# Minibinder variants against Importin-13

The target was the Importin N-terminal domain of human Importin-13.

Target sequence: AQKWLMQAQVSPQAWHFSWQLLQPDKVPEIQYFGASALHIKISRYWSDIPTDQYESLKAQLFTQITR

Starting binder, the first reference: SSLEEELEAKQERLAKMKYNLGGMKTLLKAFKVLLKLLAKEAGPETGTPAWKAEAKILKKALAKKQKQIDALAVEVAEYEAEVEAFEAEVEADN

Predicted complex (target, then binder):
Amino acid sequence: AQKWLMQAQVSPQAWHFSWQLLQPDKVPEIQYFGASALHIKISRYWSDIPTDQYESLKAQLFTQITR
Amino acid sequence: SSLEEELEAKQERLAKMKYNLGGMKTLLKAFKVLLKLLAKEAGPETGTPAWKAEAKILKKALAKKQKQIDALAVEVAEYEAEVEAFEAEVEADN
Repeated sequence: AQKWLMQAQVSPQAWHFSWQLLQPDKVPEIQYFGASALHIKISRYWSDIPTDQYESLKAQLFTQITR
Repeated sequence: SSLEEELEAKQERLAKMKYNLGGMKTLLKAFKVLLKLLAKEAGPETGTPAWKAEAKILKKALAKKQKQIDALAVEVAEYEAEVEAFEAEVEADN
């Protein structure tokens, strides 16, 4: 379980996965994991974002922090 | 239900509050990194009024989230003390 969670945090799908885990209907433990995955994606993989998706992702992130 | 069941419920609530706090702290850290990355990518644009306005909005949101974190941290500490006092009562009753 720990190994799977760490692999999910760094996967290419972690942007989408992070949003799903951060939904208000998830228990706090799950939302914490989602926040961790997002932290990793921003910190280490921000440069991997396709140029045409950059503004959309920024908008989504701004919406998340203001929630 | 028993006092022990009530204690277990309080402990579960405390654990949930701690995860909530931890998640908020982690998210704030993530968005502080984001601000640094956005500034680095913008380079000379960081001096423009448009960029400064956007950055101010983000910085204000981060400051608000920090205040929410600080408030929740106080609530966690207060509830933790309440749970500890209740634990002592349950122990004395046994």

Every structure and every effect on binding described here was computed, not measured.

## The central helix contacts

The first mutant was K29Q/A30Y/F31L. Binder Lys29 had grazed target His39, Ala30 had rested against it, and Phe31 had contacted target Leu38, Leu61, Gln64 and Ile65. According to the model, binding was likely much diminished. No reliable pose emerged. Tyrosine may have been too bulky for position 30, but the mutations were not separated.

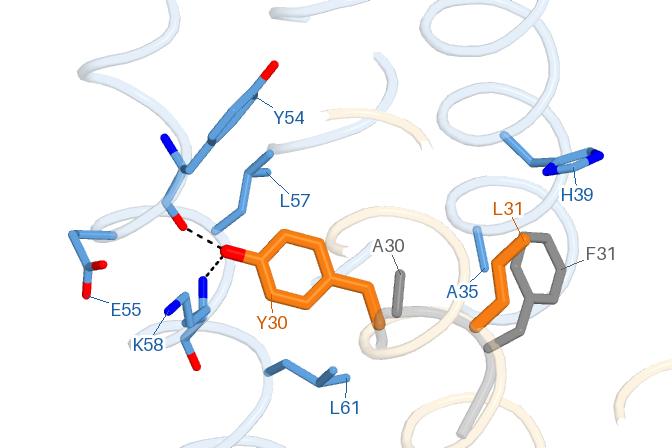
A30Y and F31L near target His39 and Leu61, with the old binder laid onto the new pose (old side chains gray, new orange, target residues blue). Dashes in these pictures mark polar contacts in a single prediction; the text counts only contacts that most of the models share.

G23W/K29T replaced residues that had only skimmed the target, Gly23 at its Tyr32 and Ala35, and Lys29 at its His39. Relative to the reference, this made a far better predicted binder, which became the new reference. Trp23 hydrogen-bonded to target Gln31 and lay against Tyr32 and Arg67, while Thr29 settled against target His39. Replacing glycine plausibly filled a gap and steadied the helix, though threonine may have contributed.

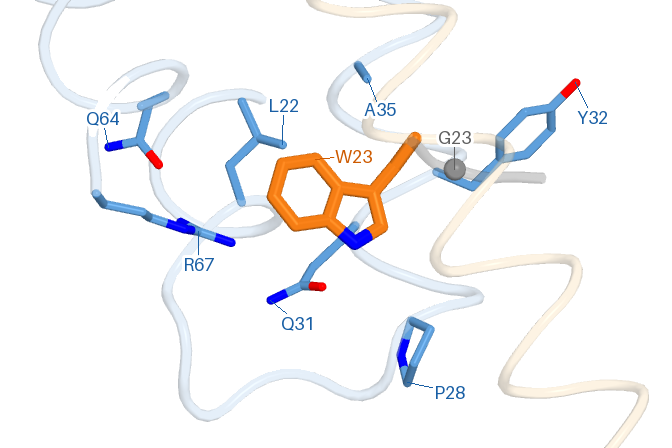
G23W with target Gln31, Tyr32 and Arg67.

G22I/L34Q changed binder Gly22, marginally touching target Tyr32, and binder Leu34, seated among target Ile42, Trp46, Leu57, Lys58 and Leu61. With these mutations, predicted binding appeared greatly diminished. The binder could not be placed with confidence. A polar amide in that largely hydrophobic pocket was a plausible cause.

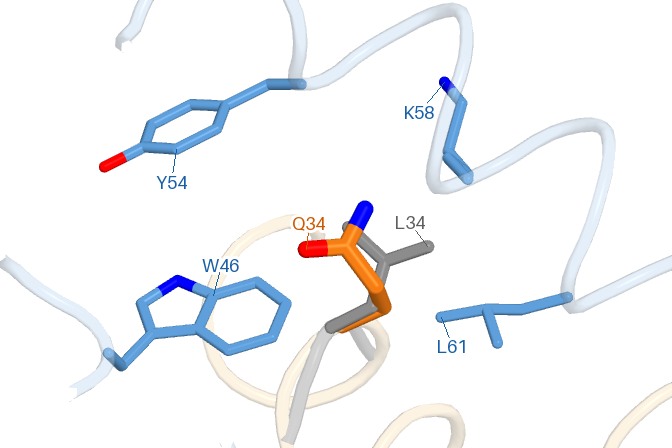
L34Q near target Trp46 and Leu61, with the old binder laid onto the new pose.

## The rim and the second helix

In K16S/L37H/K65R, binder Lys16 had formed a salt bridge with target Glu29, Leu37 had touched target Trp46, and Lys65 target Ile65. Following these mutations, the target was predicted to be bound slightly better, and the mutant became the reference. His37 and Arg65 added hydrogen bonds to the target backbone at Ile42 and Ile65, respectively, perhaps outweighing the lost salt bridge.

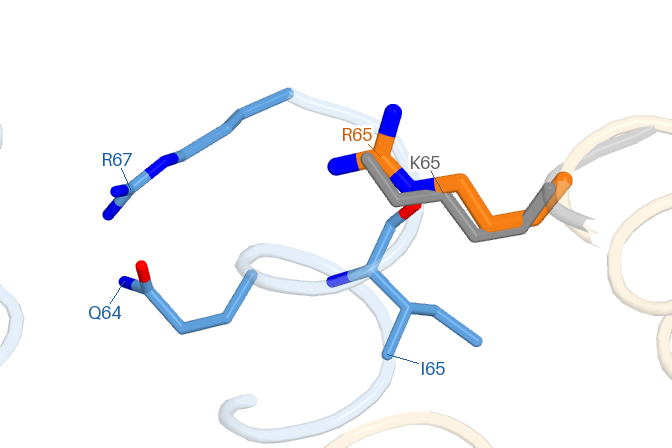
K65R with target Gln64, Ile65 and Arg67.

K65R's position was changed again in R65K/V76I. Binder Arg65 had bonded to the backbone of target Ile65, and binder Val76 had made no lasting contact. Binding held steady, per the model. Lysine kept the hydrogen bond and Ile76 stayed off the interface, suggesting that arginine offered nothing special.

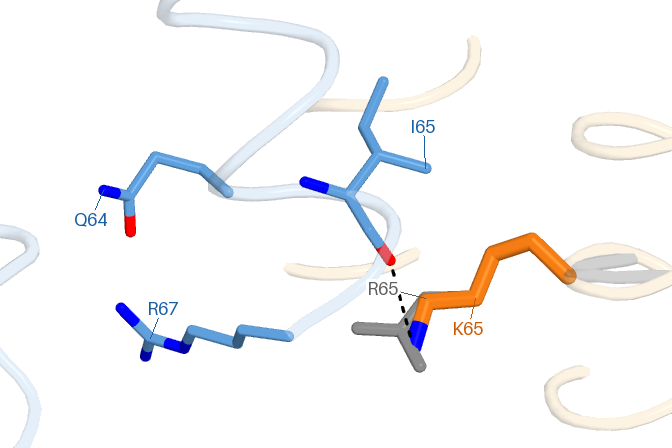
R65K beside target Ile65 and Arg67.

L58H altered a binder leucine lying against target Phe62. For predicted binding it was slightly beneficial, and it was carried into the reference. His58 kept that contact and binder Ile57 joined it, while binder Trp23 lost its hydrogen bond to target Gln31. An imidazole may suit the neighbouring aromatic ring.

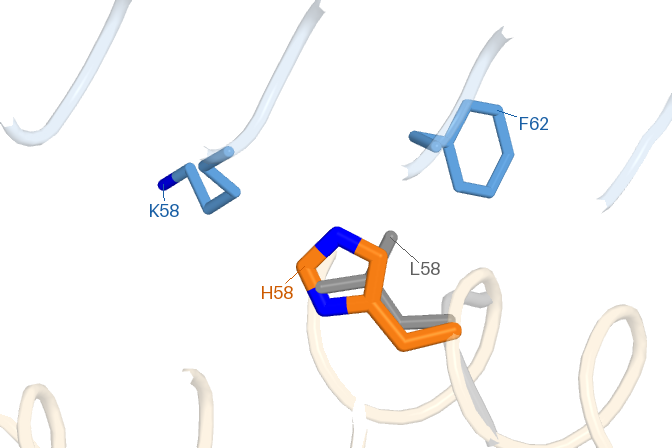
L58H with target Lys58 and Phe62.

## Both ends of the binding face

In Y19I/W23N/E54K, binder Tyr19 had covered target Pro28, Glu29 and Tyr32; Trp23 had met target Gln31, Tyr32 and Arg67; and Glu54 had paired with target Lys58. The model indicated that binding was likely unchanged. Ile19 lost target Tyr32, and Lys54 put like charges together. Asn23 touched target Tyr32 and hydrogen-bonded to the Pro28 backbone, possibly compensating.

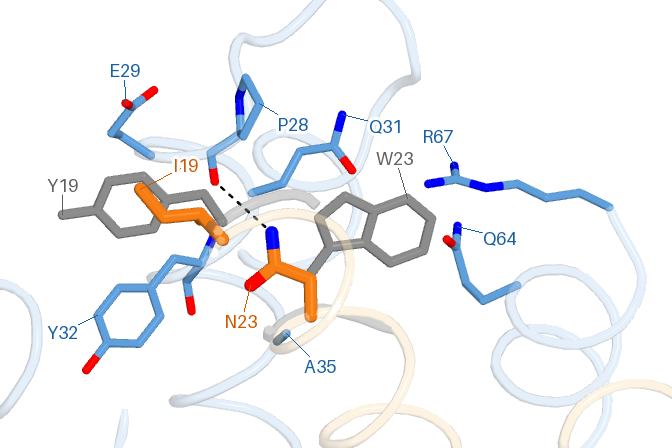
W23N and Y19I with target Pro28, Glu29 and Tyr32.

E4K/H37N changed binder Glu4, off the interface, and His37, which had contacted target Ile42 and Trp46. Relative to the reference, the mutant was an equivalent predicted binder. Asn37 preserved both the Trp46 contact and the hydrogen bond to the Ile42 backbone, so a ring seemed unnecessary.

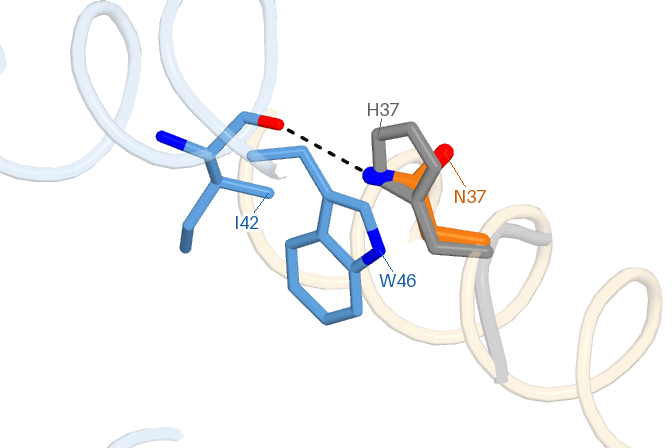
H37N with target Ile42 and Trp46.

In G22I/E41S/R65L, binder Gly22 had brushed target Tyr32, Glu41 had hydrogen-bonded to target Trp46 and Tyr54, and Arg65 to the target backbone at Ile65 and Arg67. With these mutations, modelled binding appeared unaffected. Those bonds vanished, but Ile22 leaned on target Tyr32 and Leu65 on target Ile65, perhaps offsetting the loss. Tolerance of G22I here pointed to L34Q as the earlier liability.

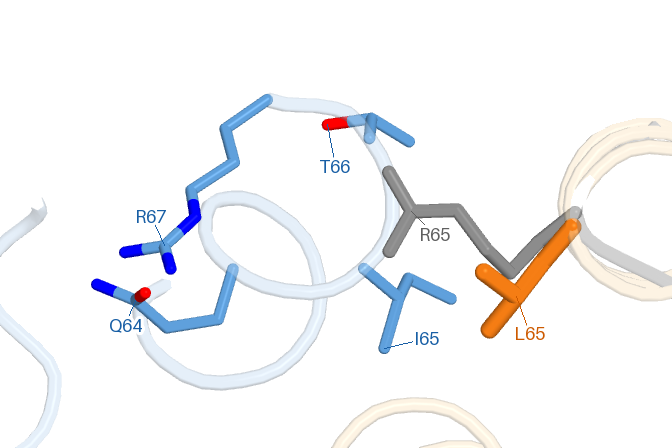
R65L with target Gln64 through Arg67.

R65I alone replaced the binder arginine bonded to the backbone of target Ile65 and Arg67. After this mutation, the target was expected to be bound as well as by the reference. The isoleucine still touched target Ile65 without those hydrogen bonds, suggesting they were dispensable.

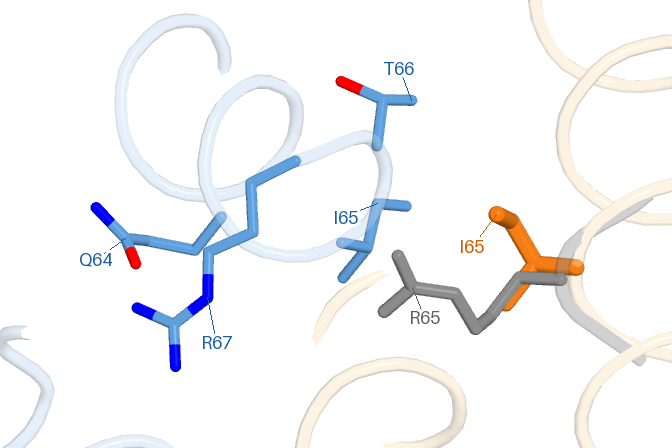
R65I with target Ile65, Thr66 and Arg67.

Y19F/H37N was tried next, where binder Tyr19 had touched target Pro28, Glu29 and Tyr32, and His37 target Ile42 and Trp46. Binding stayed level, per the model. Phe19 retained tyrosine's partners and Asn37 again kept the backbone bond, so the hydroxyl at position 19 apparently added little.

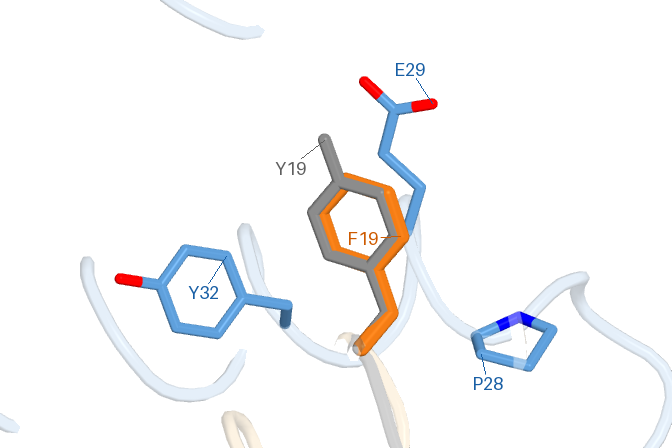
Y19F with target Pro28, Glu29 and Tyr32.

## Along the first helix

In A30Q/R65Y, binder Ala30 had sat against target His39, and Arg65 had engaged target Ile65 and Arg67. For predicted binding, the pair was strongly detrimental. Gln30 bonded to the backbone of target Ala35 and pressed against target Leu38, His39 and Ile42, while Tyr65 stayed on target Ile65. Meanwhile, binder Tyr19, Asn20 and Trp23 each lost a partner. Since position 65 had tolerated other residues, the larger side chain at 30 probably displaced the helix.

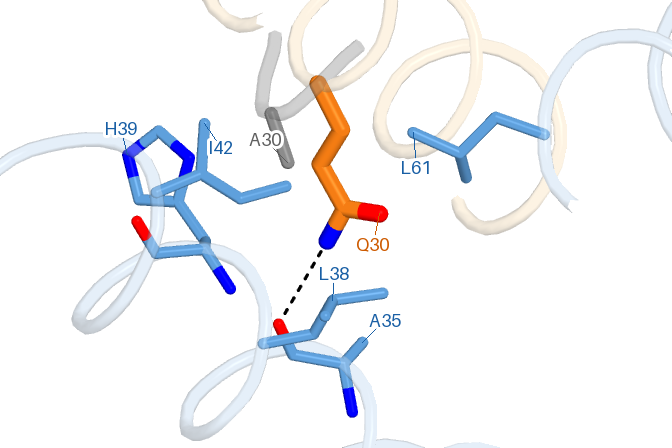
A30Q with target Ala35, Leu38, His39 and Ile42.

W23V shrank the binder residue spanning target Gln31, Tyr32 and Arg67. By the model's account, it likely had no effect on binding. Valine still reached Gln31 and Tyr32, suggesting that a modest side chain sufficed.

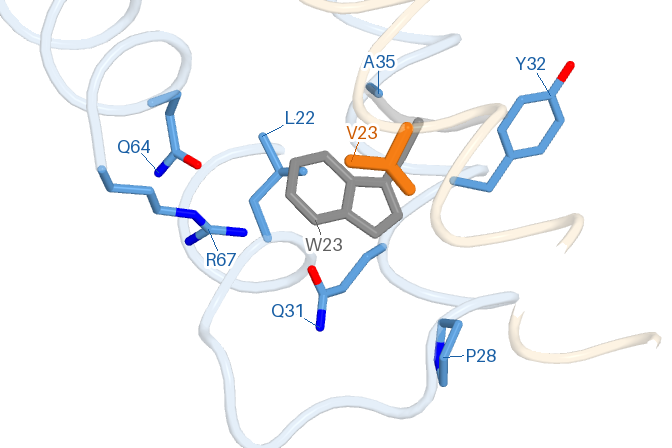
W23V with target Gln31, Tyr32 and Arg67.

L38V shortened a binder leucine touching target Trp46, Tyr54 and Lys58. Compared with the reference, it gave an equivalent predicted binder. Valine kept only Trp46, and binder Glu41 lost its hydrogen bonds. New contacts from binder Leu35 and His58 to target Lys58 may have compensated.

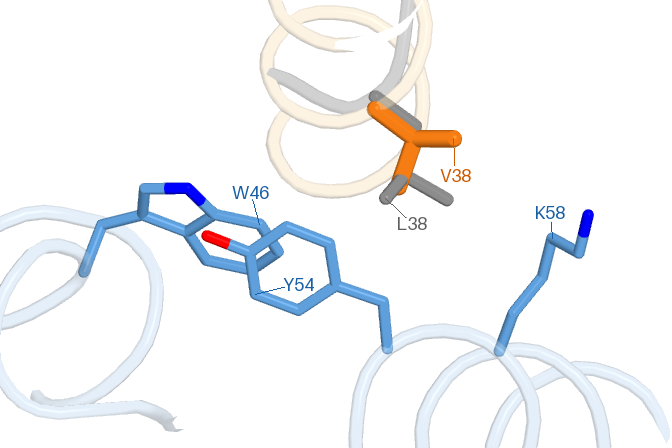
L38V with target Trp46, Tyr54 and Lys58.

Y19I alone removed the binder ring lying over target Pro28, Glu29 and Tyr32. In its presence, predicted binding appeared diminished. Ile19 missed target Tyr32, and binder Asn20 left target Pro28. Aromatic contact probably mattered here, and the accompanying mutations in Y19I/W23N/E54K may have masked its loss.

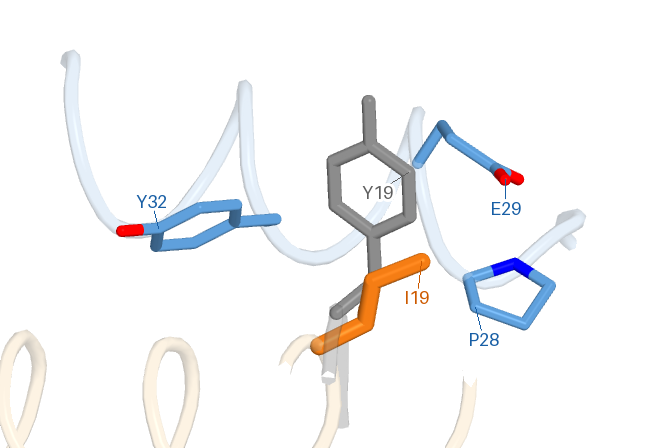
Y19I with target Pro28, Glu29 and Tyr32.

In L34G/H37N/L38F, binder Leu34 had contacted target Trp46, Leu57, Lys58 and Leu61; His37 target Ile42 and Trp46; and binder Leu38 target Trp46, Tyr54 and Lys58. Following these mutations, the target was predicted to be bound about as well as before. Gly34 made little contact and Asn37 kept the backbone bond, while Phe38 extended to target Leu57. The larger ring may have partly replaced Leu34, and glycine, unlike glutamine, brought no polar side chain into the pocket.

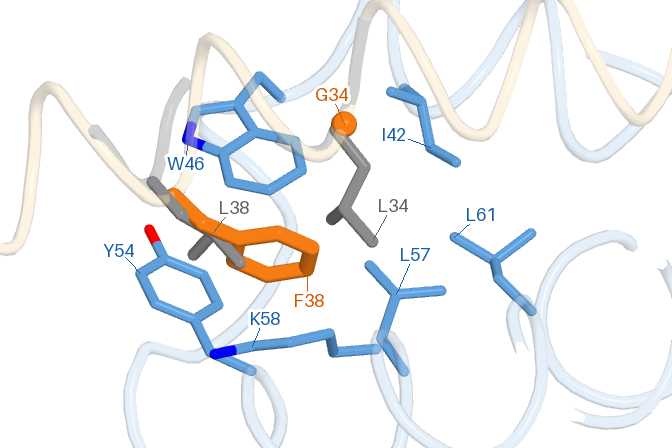
L38F and L34G with target Trp46, Tyr54, Leu57 and Leu61.

S16R/L28F/V33K was tried where binder Ser16 and Leu28 had grazed target Pro28 and Ile65, respectively, and Val33 had rested on target Ile42. Binding held steady, per the model. Arg16 and Phe28 remained peripheral. Lys33 hydrogen-bonded to target His39 and Ser43, apparently an even trade for the lost Ile42 contact and binder Thr29's contact with His39.

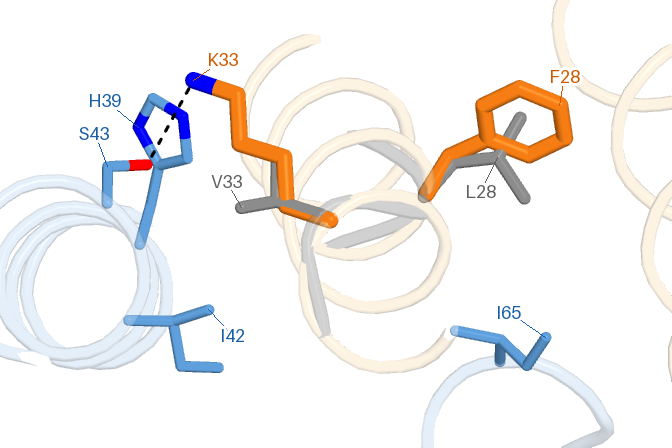
V33K and L28F with target His39, Ile42, Ser43 and Ile65.

## The whole interface

The best design was the reference established by L58H, carrying K16S/G23W/K29T/L37H/L58H/K65R. It was predicted to bind far better than the start, with a confidently modelled interface.

Final sequence: SSLEEELEAKQERLASMKYNLGWMKTLLTAFKVLLKHLAKEAGPETGTPAWKAEAKIHKKALAKRQKQIDALAVEVAEYEAEVEAFEAEVEADN

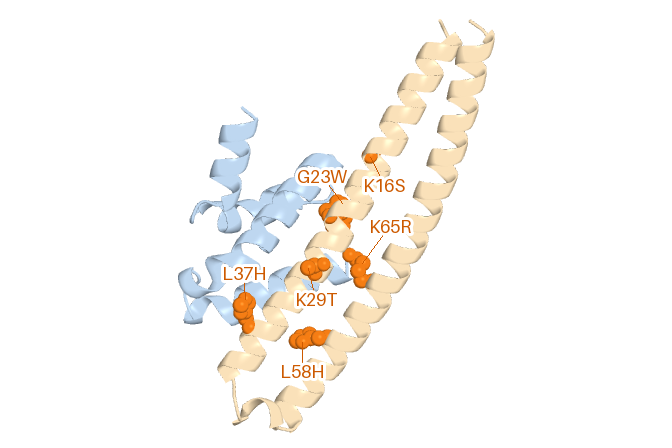
The final complex, with the target pale blue, the binder pale orange and side chains differing from the start as orange spheres.

The predictions favored an interface carried mainly by the binder's first helix. Near target Tyr32, they preferred an aromatic residue at binder position 19 and a side chain at 23, where valine served as well as tryptophan; the largest gain paired Trp23 with Thr29. They favored keeping alanine at binder position 30, facing target His39, and hydrophobic residues at 31, 34 and 38, facing the target surface from Trp46 to Ile65, with bulk apparently transferable from 34 to 38. Histidine or asparagine suited binder position 37, bonding to the target backbone, and histidine at 58 helped slightly against target Phe62. Binder positions 16, 33, 41 and 65 tolerated varied chemistry.

The predictions argued against removing the ring at position 19 on its own and, on evidence from combined mutations only, against bulky residues at 30 or a polar side chain at 34.